Side-chain changes in a minibinder against a Butyrivibrio acetyltransferase

A binder at this site on the acetyltransferase (GNAT) domain-containing protein from Butyrivibrio faced a surface where aromatic and aliphatic side chains lay among charges of both signs. Covering nonpolar groups is favorable, but stripping water from a charge is costly unless a partner replaces it. A series of variants of a 64-residue minibinder was ranked against this surface, each compared with the best design so far, called the reference. All structures and effects described here were predicted by computation, and none was measured in an experiment.

Target sequence: MDIKLVSENEIDNALDLIIRVFMEFEAPDYSEEGVDSFVNDIIKNDDFRRGCLTGQFKMYGAFDGKKIVAVMTMRKTSHIMLAFVDRDYQRQGIGKRLFEYICNDIRSNNDDIYEITVNSSPYGEKFYTSLRFIRISEEQEKHGIKYIPMVYKLKEFNRY

Starting binder and first reference: MKTLRELYQEFKKEMIEKGKTHKINFEDALKWFKEKGIPLSEEDKKELKKIALEFFIEDYGDFQ

This is the structural model for those sequences.
């Protein structure tokens, strides 16, 4: 299993994975309009694709040989935007390994980032809790989408 | 002097106040900037595209 930033040769397969997993597991809980917006206005948006390749977004992938099997995408350096694991690879700790890789990458490249954040779905909360995220606030709603803001402590403050 | 991000937020606020949240996108932002008489270079348009996408993701795509 290899974990790395998704390159230009790999990004279309990564985007296809995101759509496939979203359509199977998350789309049933979205309105038709919400599904259309996610797929066509974000994932298939050429500006998003370009942003992943130019560093506006950091798209990390887990690979079984040449096959991408998990994706986690960061925006604003330390906010989780996307997190998807291929159905056949779920419950094997791949999401945790991907997150740990991202934590190490952020630590290595940033002296002033102390936290990682996510707007978890209600269903995703157990996963993020298992990674030691904690709630920032109660469940909220935006445009009919329920989410729970959560935070992970990346570094401890020095108390000297 | 207002930044492009600040101006885009004004555009968003105006669309929300008018009940026109479906118009919060890059193409309709371009129309709004033209209507306000605010000139945009090609570099400005590239930056505005990034800004529009970031706000759209924040509103609709950030929930995992």
């Amino acid at each position: 299993m290899d974990i790395k930033l998704v390159s230009e040769n790999e990004i279309d397969n990564a985007l296809d994975l995101i759509i496939r997993v979203f359509m199977e597991f998350e789309a049933p809980d979205y309105s038709e309009e919400g599904v259309d917006s996610f797929v066509n206005d974000i994932i298939k948006n050429d500006d998003f694709r370009r942003g992943c390749l130019t560093g506006q977004f950091k798209m990390y992938g887990a690979f079984d040989g040449k096959k991408i099997v998990a994706v986690m995408t960061m925006r604003k350096t330390s906010h989780i935007m996307l997190a998807f694991v291929d159905r056949d690879y779920q419950r094997q700790g791949i999401g945790k390994r991907l997150f740990e890789y991202i934590c190490n990458d952020i630590r290595s490249n940033n002296d002033d980032i102390y936290e990682i954040t996510v707007n978890s779905s209600p269903y995703g909360e157990k996963f993020y809790t298992s990674l030691r995220f904690i709630r920032i606030s109660e469940e909220q709603e935006k445009h009919g989408i329920k989410y729970i803001p959560m935070v992970y402590k990346l570094k401890e403050f020095n108390r000297y | 002097m207002k930044t492009l991000r600040e101006l885009y937020q004004e555009f968003k606020k105006e669309m929300i106040e008018k009940g026109k949240t479906h118009k919060i996108n890059f193409e309709d932002a371009l129309k709004w900037f033209k209507e306000k008489g605010i000139p945009l270079s090609e570099e400005d348009k590239k930056e505005l595209k990034k800004i529009a996408l970031e706000f759209f993701i924040e509103d609709y795509g950030d929930f995992q």

The binder carrying Asp62Leu was predicted to underperform the reference by a wide margin. Asp62, in the binder's C-terminal loop, had formed a salt bridge with target Arg75 and a hydrogen bond with target His79. Leucine can make neither, which probably explained the loss, although the variant could not be placed reliably on the target.

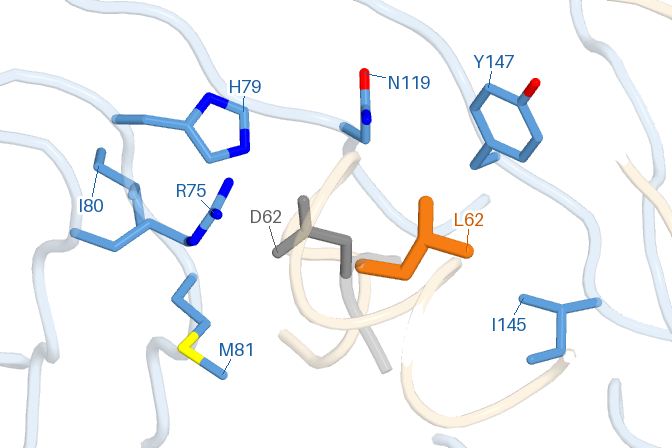
Asp62Leu is shown with the old side chain in gray, the new one in orange, and target residues, including Arg75 and His79, in blue. These views use one predicted model apiece and draw its polar contacts as dashes; only those that persist from model to model count as bonds in the text.

Tyr60His, in the binder's third helix, gave a design predicted to bind about as tightly as the reference. Both rings rested against target His143, suggesting that histidine could do the same job in this setting. A few contacts appeared elsewhere without clear benefit, and tyrosine stayed.

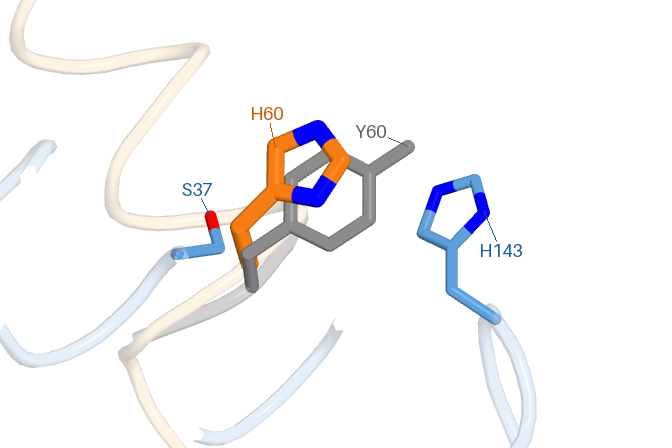
Tyr60His is shown beside target Ser37 and His143.

Predicted binding under Gln64Asp was severely impaired. The binder's terminal glutamine had lain against target Leu82 and Phe84, with backbone hydrogen bonds to target Asn119 and Ser121. No trustworthy arrangement emerged for aspartate, whose shorter, charged side chain may have been costly to bury beside nonpolar groups.

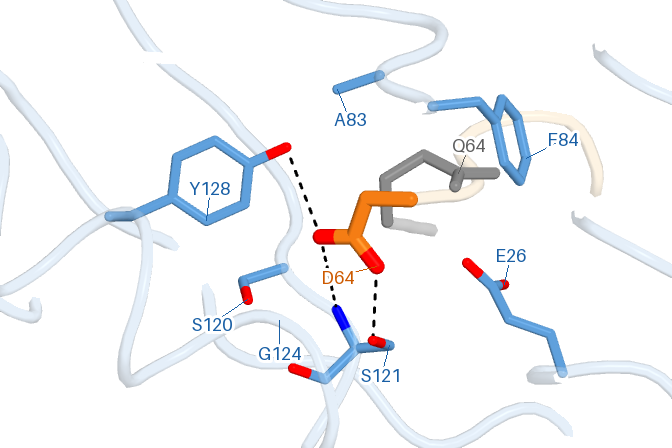
Gln64Asp is shown with target Glu26, Phe84, Ser121 and Tyr128.

As a result of Glu54Thr, predicted affinity was lost. Glu54, in the binder's third helix, had hydrogen-bonded to target Gln56, whereas the variant's placement was uncertain. Threonine may have been too short to reach, and its branching next to the backbone also suits helices poorly.

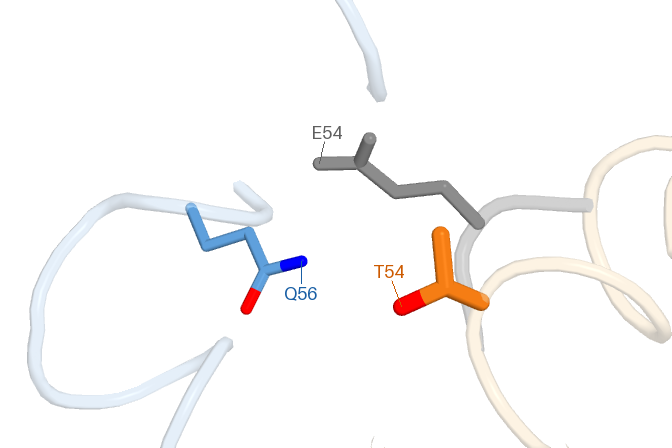
Glu54Thr is shown beside target Gln56.

The Leu53Phe variant was computed to be a worse binder than the reference. From the third helix, leucine had nestled against target Asp47, Phe48 and Phe57. The models did not settle on a position for the variant, but the larger, rigid ring plausibly fitted less well despite its aromatic neighbors.

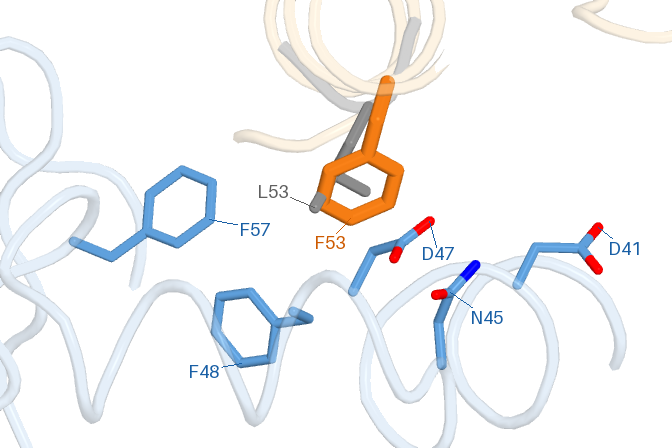
Leu53Phe is shown among target Asp47, Phe48 and Phe57.

Modelled with the target, the Asp59Ile variant appeared to be a weaker binder. Asp59, in the binder's third helix, had paired with the positive charge of target Lys142 and touched target His143. Isoleucine yielded no dependable complex, and the missing salt bridge was a likely cause.

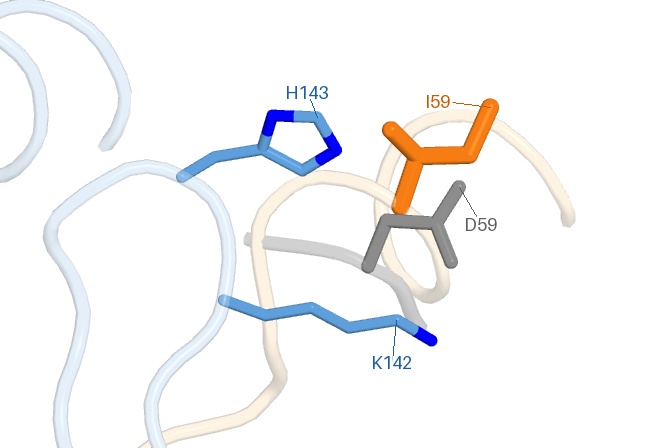
Asp59Ile is shown beside target Lys142 and His143.

The binder carrying Glu54Tyr fell far short of the reference in predicted binding. It could not be positioned with confidence, leaving no evident replacement for the hydrogen bond to target Gln56. Since both a small and a large hydroxyl-bearing residue had fared poorly, glutamate's charge or flexible reach seemed to matter.

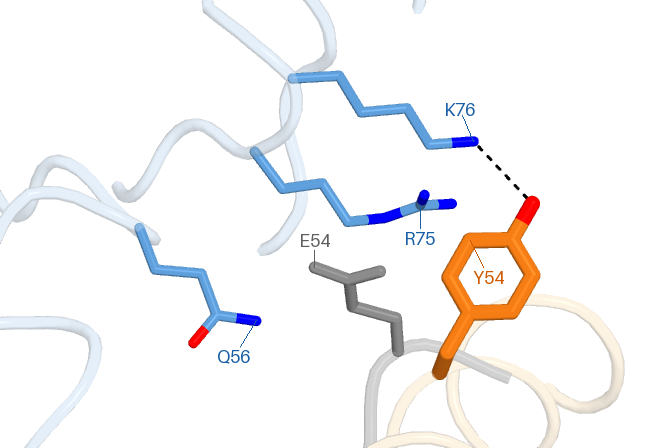
Glu54Tyr is shown with target Gln56, Arg75 and Lys76.

Asp59Phe gave a design predicted to bind much more loosely than the reference. Its contacts remained unresolved, but phenylalanine, like isoleucine, has no charge to offer target Lys142. Losses with two differently shaped nonpolar residues pointed to a preference for the carboxylate.

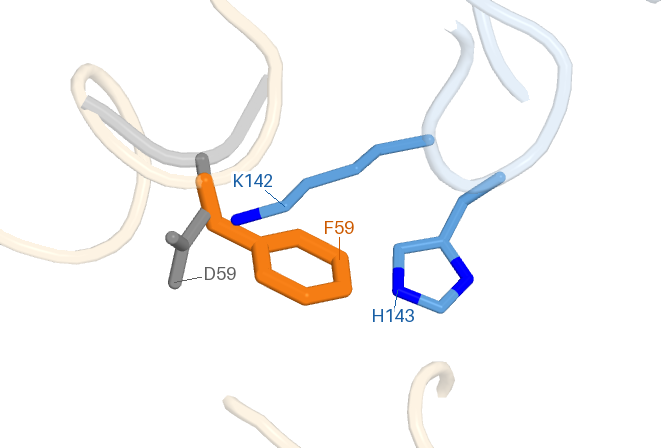
Asp59Phe is shown beside target Lys142 and His143.

Predicted binding under Phe56Lys was greatly improved. Phenylalanine, in the binder's third helix, had leaned on target Asp41 and Ile42. Lysine kept both contacts while adding a salt bridge to that aspartate and a hydrogen bond to target Ser37. Its hydrocarbon stem and charged tip probably suited this partly nonpolar, partly acidic patch. Elsewhere, binder Thr21 and His22 gained hydrogen bonds to target Glu33, binder Leu53 reached target Asn45, and binder Lys50 left target Gln56. This design became the reference, and Lys56 was carried forward.

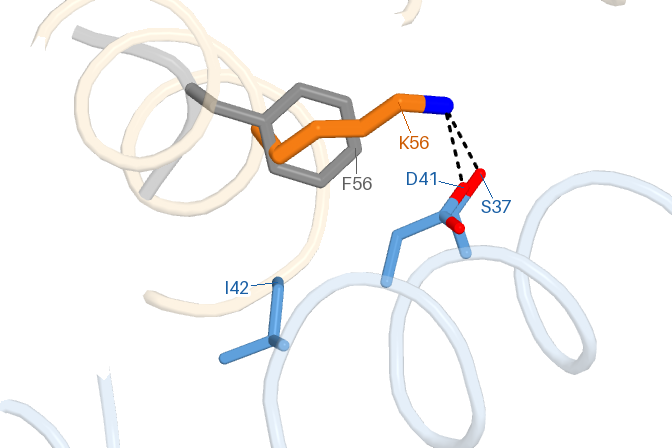
Phe56Lys is shown with target Ser37, Asp41 and Ile42.

With Ile57Phe, much of the predicted affinity was lost. Binder Ile57, in the third helix, had fitted among target Ile42, Phe57, Arg75 and Met81. No convincing bound arrangement was found for the variant, perhaps because this enclosed spot had no room for a ring.

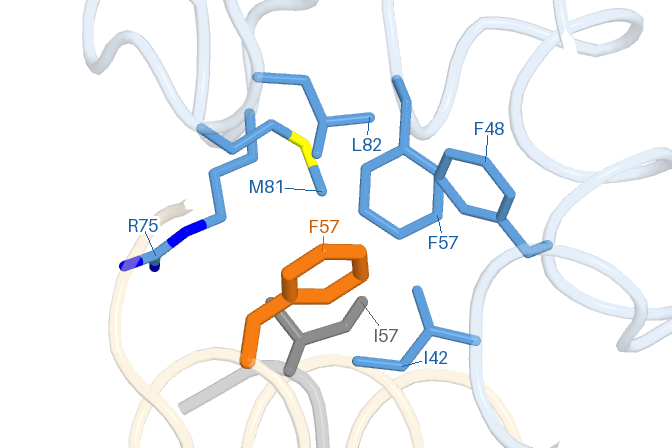
Ile57Phe is shown among target Ile42, Phe57, Arg75 and Met81.

The Tyr60Arg variant was computed to be a far worse binder than the reference. With Lys56 present, binder Tyr60 had hydrogen-bonded to target Glu33 and lain across target Glu33, Gly34, Ser37 and His143. Arginine touched and hydrogen-bonded to the serine alone, forming no salt bridge with the glutamate. Binder Thr21 and His22 also lost their bonds to target Glu33, and contacts gained elsewhere apparently did not compensate.

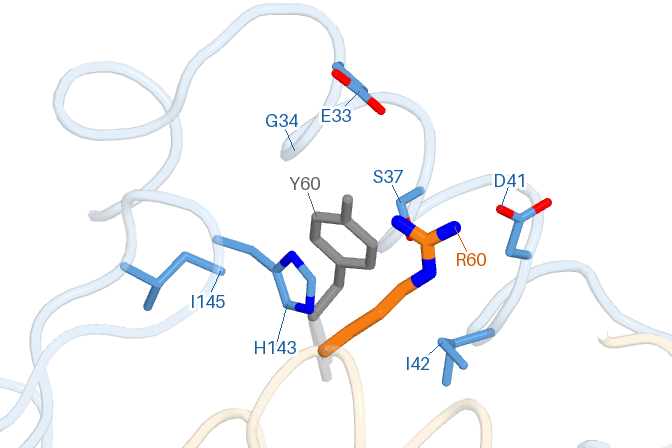
Tyr60Arg is shown with target Glu33, Gly34, Ser37 and His143.

Tyr60His, now modelled alongside Lys56, appeared to make a much weaker binder. Histidine still touched target Ser37 and His143, but the hydrogen bonds to target Glu33 from binder positions 21, 22 and 60 disappeared. The same mutation had been neutral in the starting binder, probably because tyrosine there had no such bond to lose. A mutation's cost can depend on the rest of the sequence.

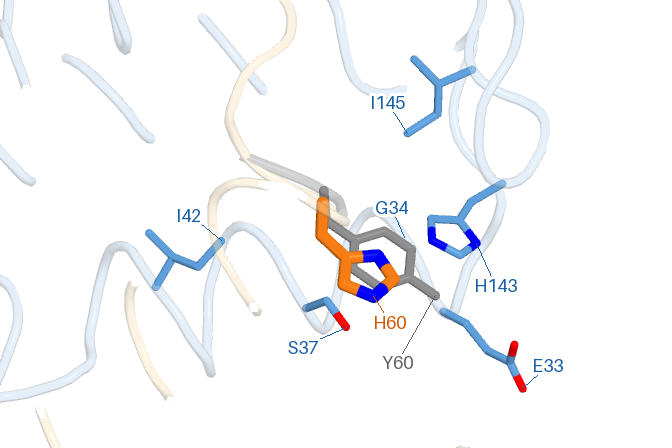
Tyr60His is shown with target Glu33, Ser37 and His143.

The binder carrying Phe26Tyr roughly matched the reference in predicted binding and was not kept. Neither ring, at this position in the second helix, made lasting contact with the target, so the added hydroxyl presumably had little to contribute.

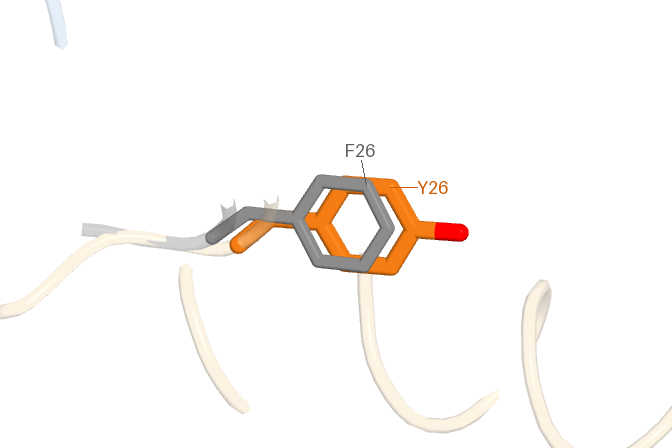
Phe26Tyr is shown with no target residue near enough to be drawn.

Ile57Val gave a design predicted to bind more loosely than the reference. Valine, one carbon smaller, still met target Ile42, Phe57 and Met81 but no longer reached target Arg75. Losses elsewhere included the hydrogen bond from binder Lys56 to target Ser37. Together with the phenylalanine result, this suggested a space closely matched to isoleucine, where underfilling cost less than overfilling.

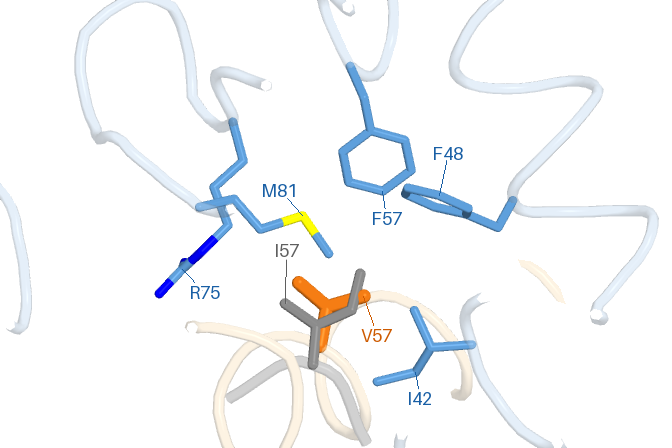
Ile57Val is shown among target Ile42, Phe57, Arg75 and Met81.

Predicted binding under Gln64Leu was essentially preserved. In this reference, glutamine had touched target Leu82 and Ala83 and made backbone hydrogen bonds with target Asn119 and Ser121. Leucine lay against target Phe22, Glu26, Phe38, Leu82 and Phe84, with backbone hydrogen bonds to target Asn119 and Tyr128. These largely nonpolar surroundings may explain why leucine was tolerated where aspartate had not been. The contacts did not reveal why the new packing brought no gain, and glutamine stayed.

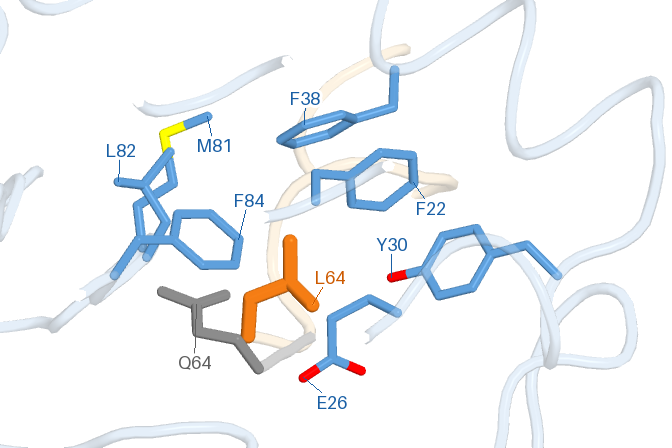
Gln64Leu is shown among target Phe22, Glu26, Phe38, Leu82 and Phe84.

As a result of Phe63Val, predicted affinity was gained. In the binder's terminal loop, phenylalanine had rested on target Lys142, Ile145 and Tyr147, with a backbone hydrogen bond to target Tyr30. Valine instead sat among target Phe22, Tyr30, Phe38 and Phe84, and its backbone hydrogen-bonded to that of target Met81 and Ala83. The smaller residue, which favors extended conformations, may have let the tail settle along this target strand. Binder Glu58 also gained salt bridges with target Arg75 and Lys76, while binder His22 and Gln64 gave up some contacts. This design became the reference.

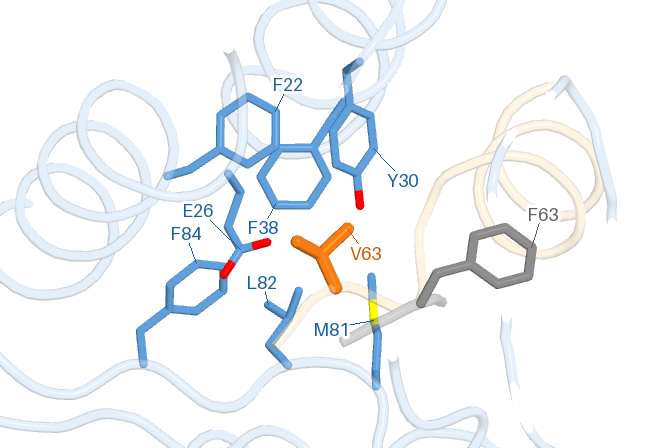
Phe63Val is shown among target Phe22, Tyr30, Phe38, Met81 and Phe84.

The best design overall carried Phe56Lys/Phe63Val. It was predicted to bind far better than the starting binder, and its interface was modelled with confidence.

Final binder sequence: MKTLRELYQEFKKEMIEKGKTHKINFEDALKWFKEKGIPLSEEDKKELKKIALEFKIEDYGDVQ

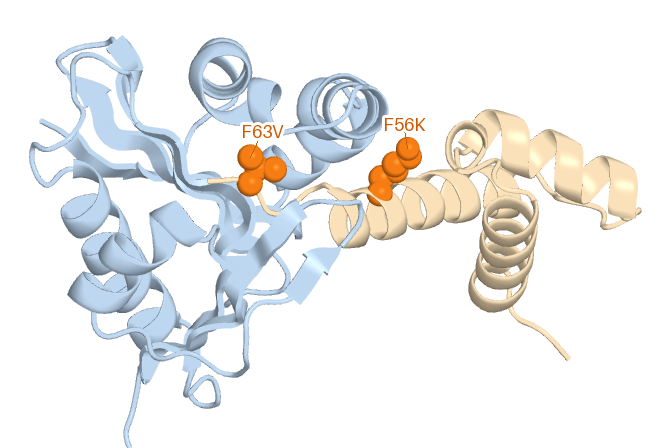
The whole complex is shown with the target in pale blue, the binder in pale orange and the Phe56Lys/Phe63Val side chains as orange spheres.

Taken together, the predictions favored a binder that held this target through its third helix and C-terminal tail, using modest aliphatic side chains at the nonpolar sites. These were binder Leu53 near target Phe48, binder Ile57 among target Ile42, Phe57 and Met81, and binder Val63 in the target's aromatic cluster. Phenylalanine was less favorable at all three positions, and valine appeared too small at 57.

Around that core, the predictions favored complementary charges: binder Lys56 for target Asp41, binder Asp59 for target Lys142, and binder Asp62 for target Arg75. The nonpolar alternatives examined at these positions all ranked lower. Binder Lys49 and Glu58 also formed salt bridges but were never varied. Binder Glu54 was preferred to threonine or tyrosine, although its bond to target Gln56 was not part of the final interface.

Once binder Lys56 was present, the models favored tyrosine at binder position 60, reaching target Glu33, over histidine or arginine. Binder position 64 accepted either glutamine or leucine, while the predictions argued against aspartate there.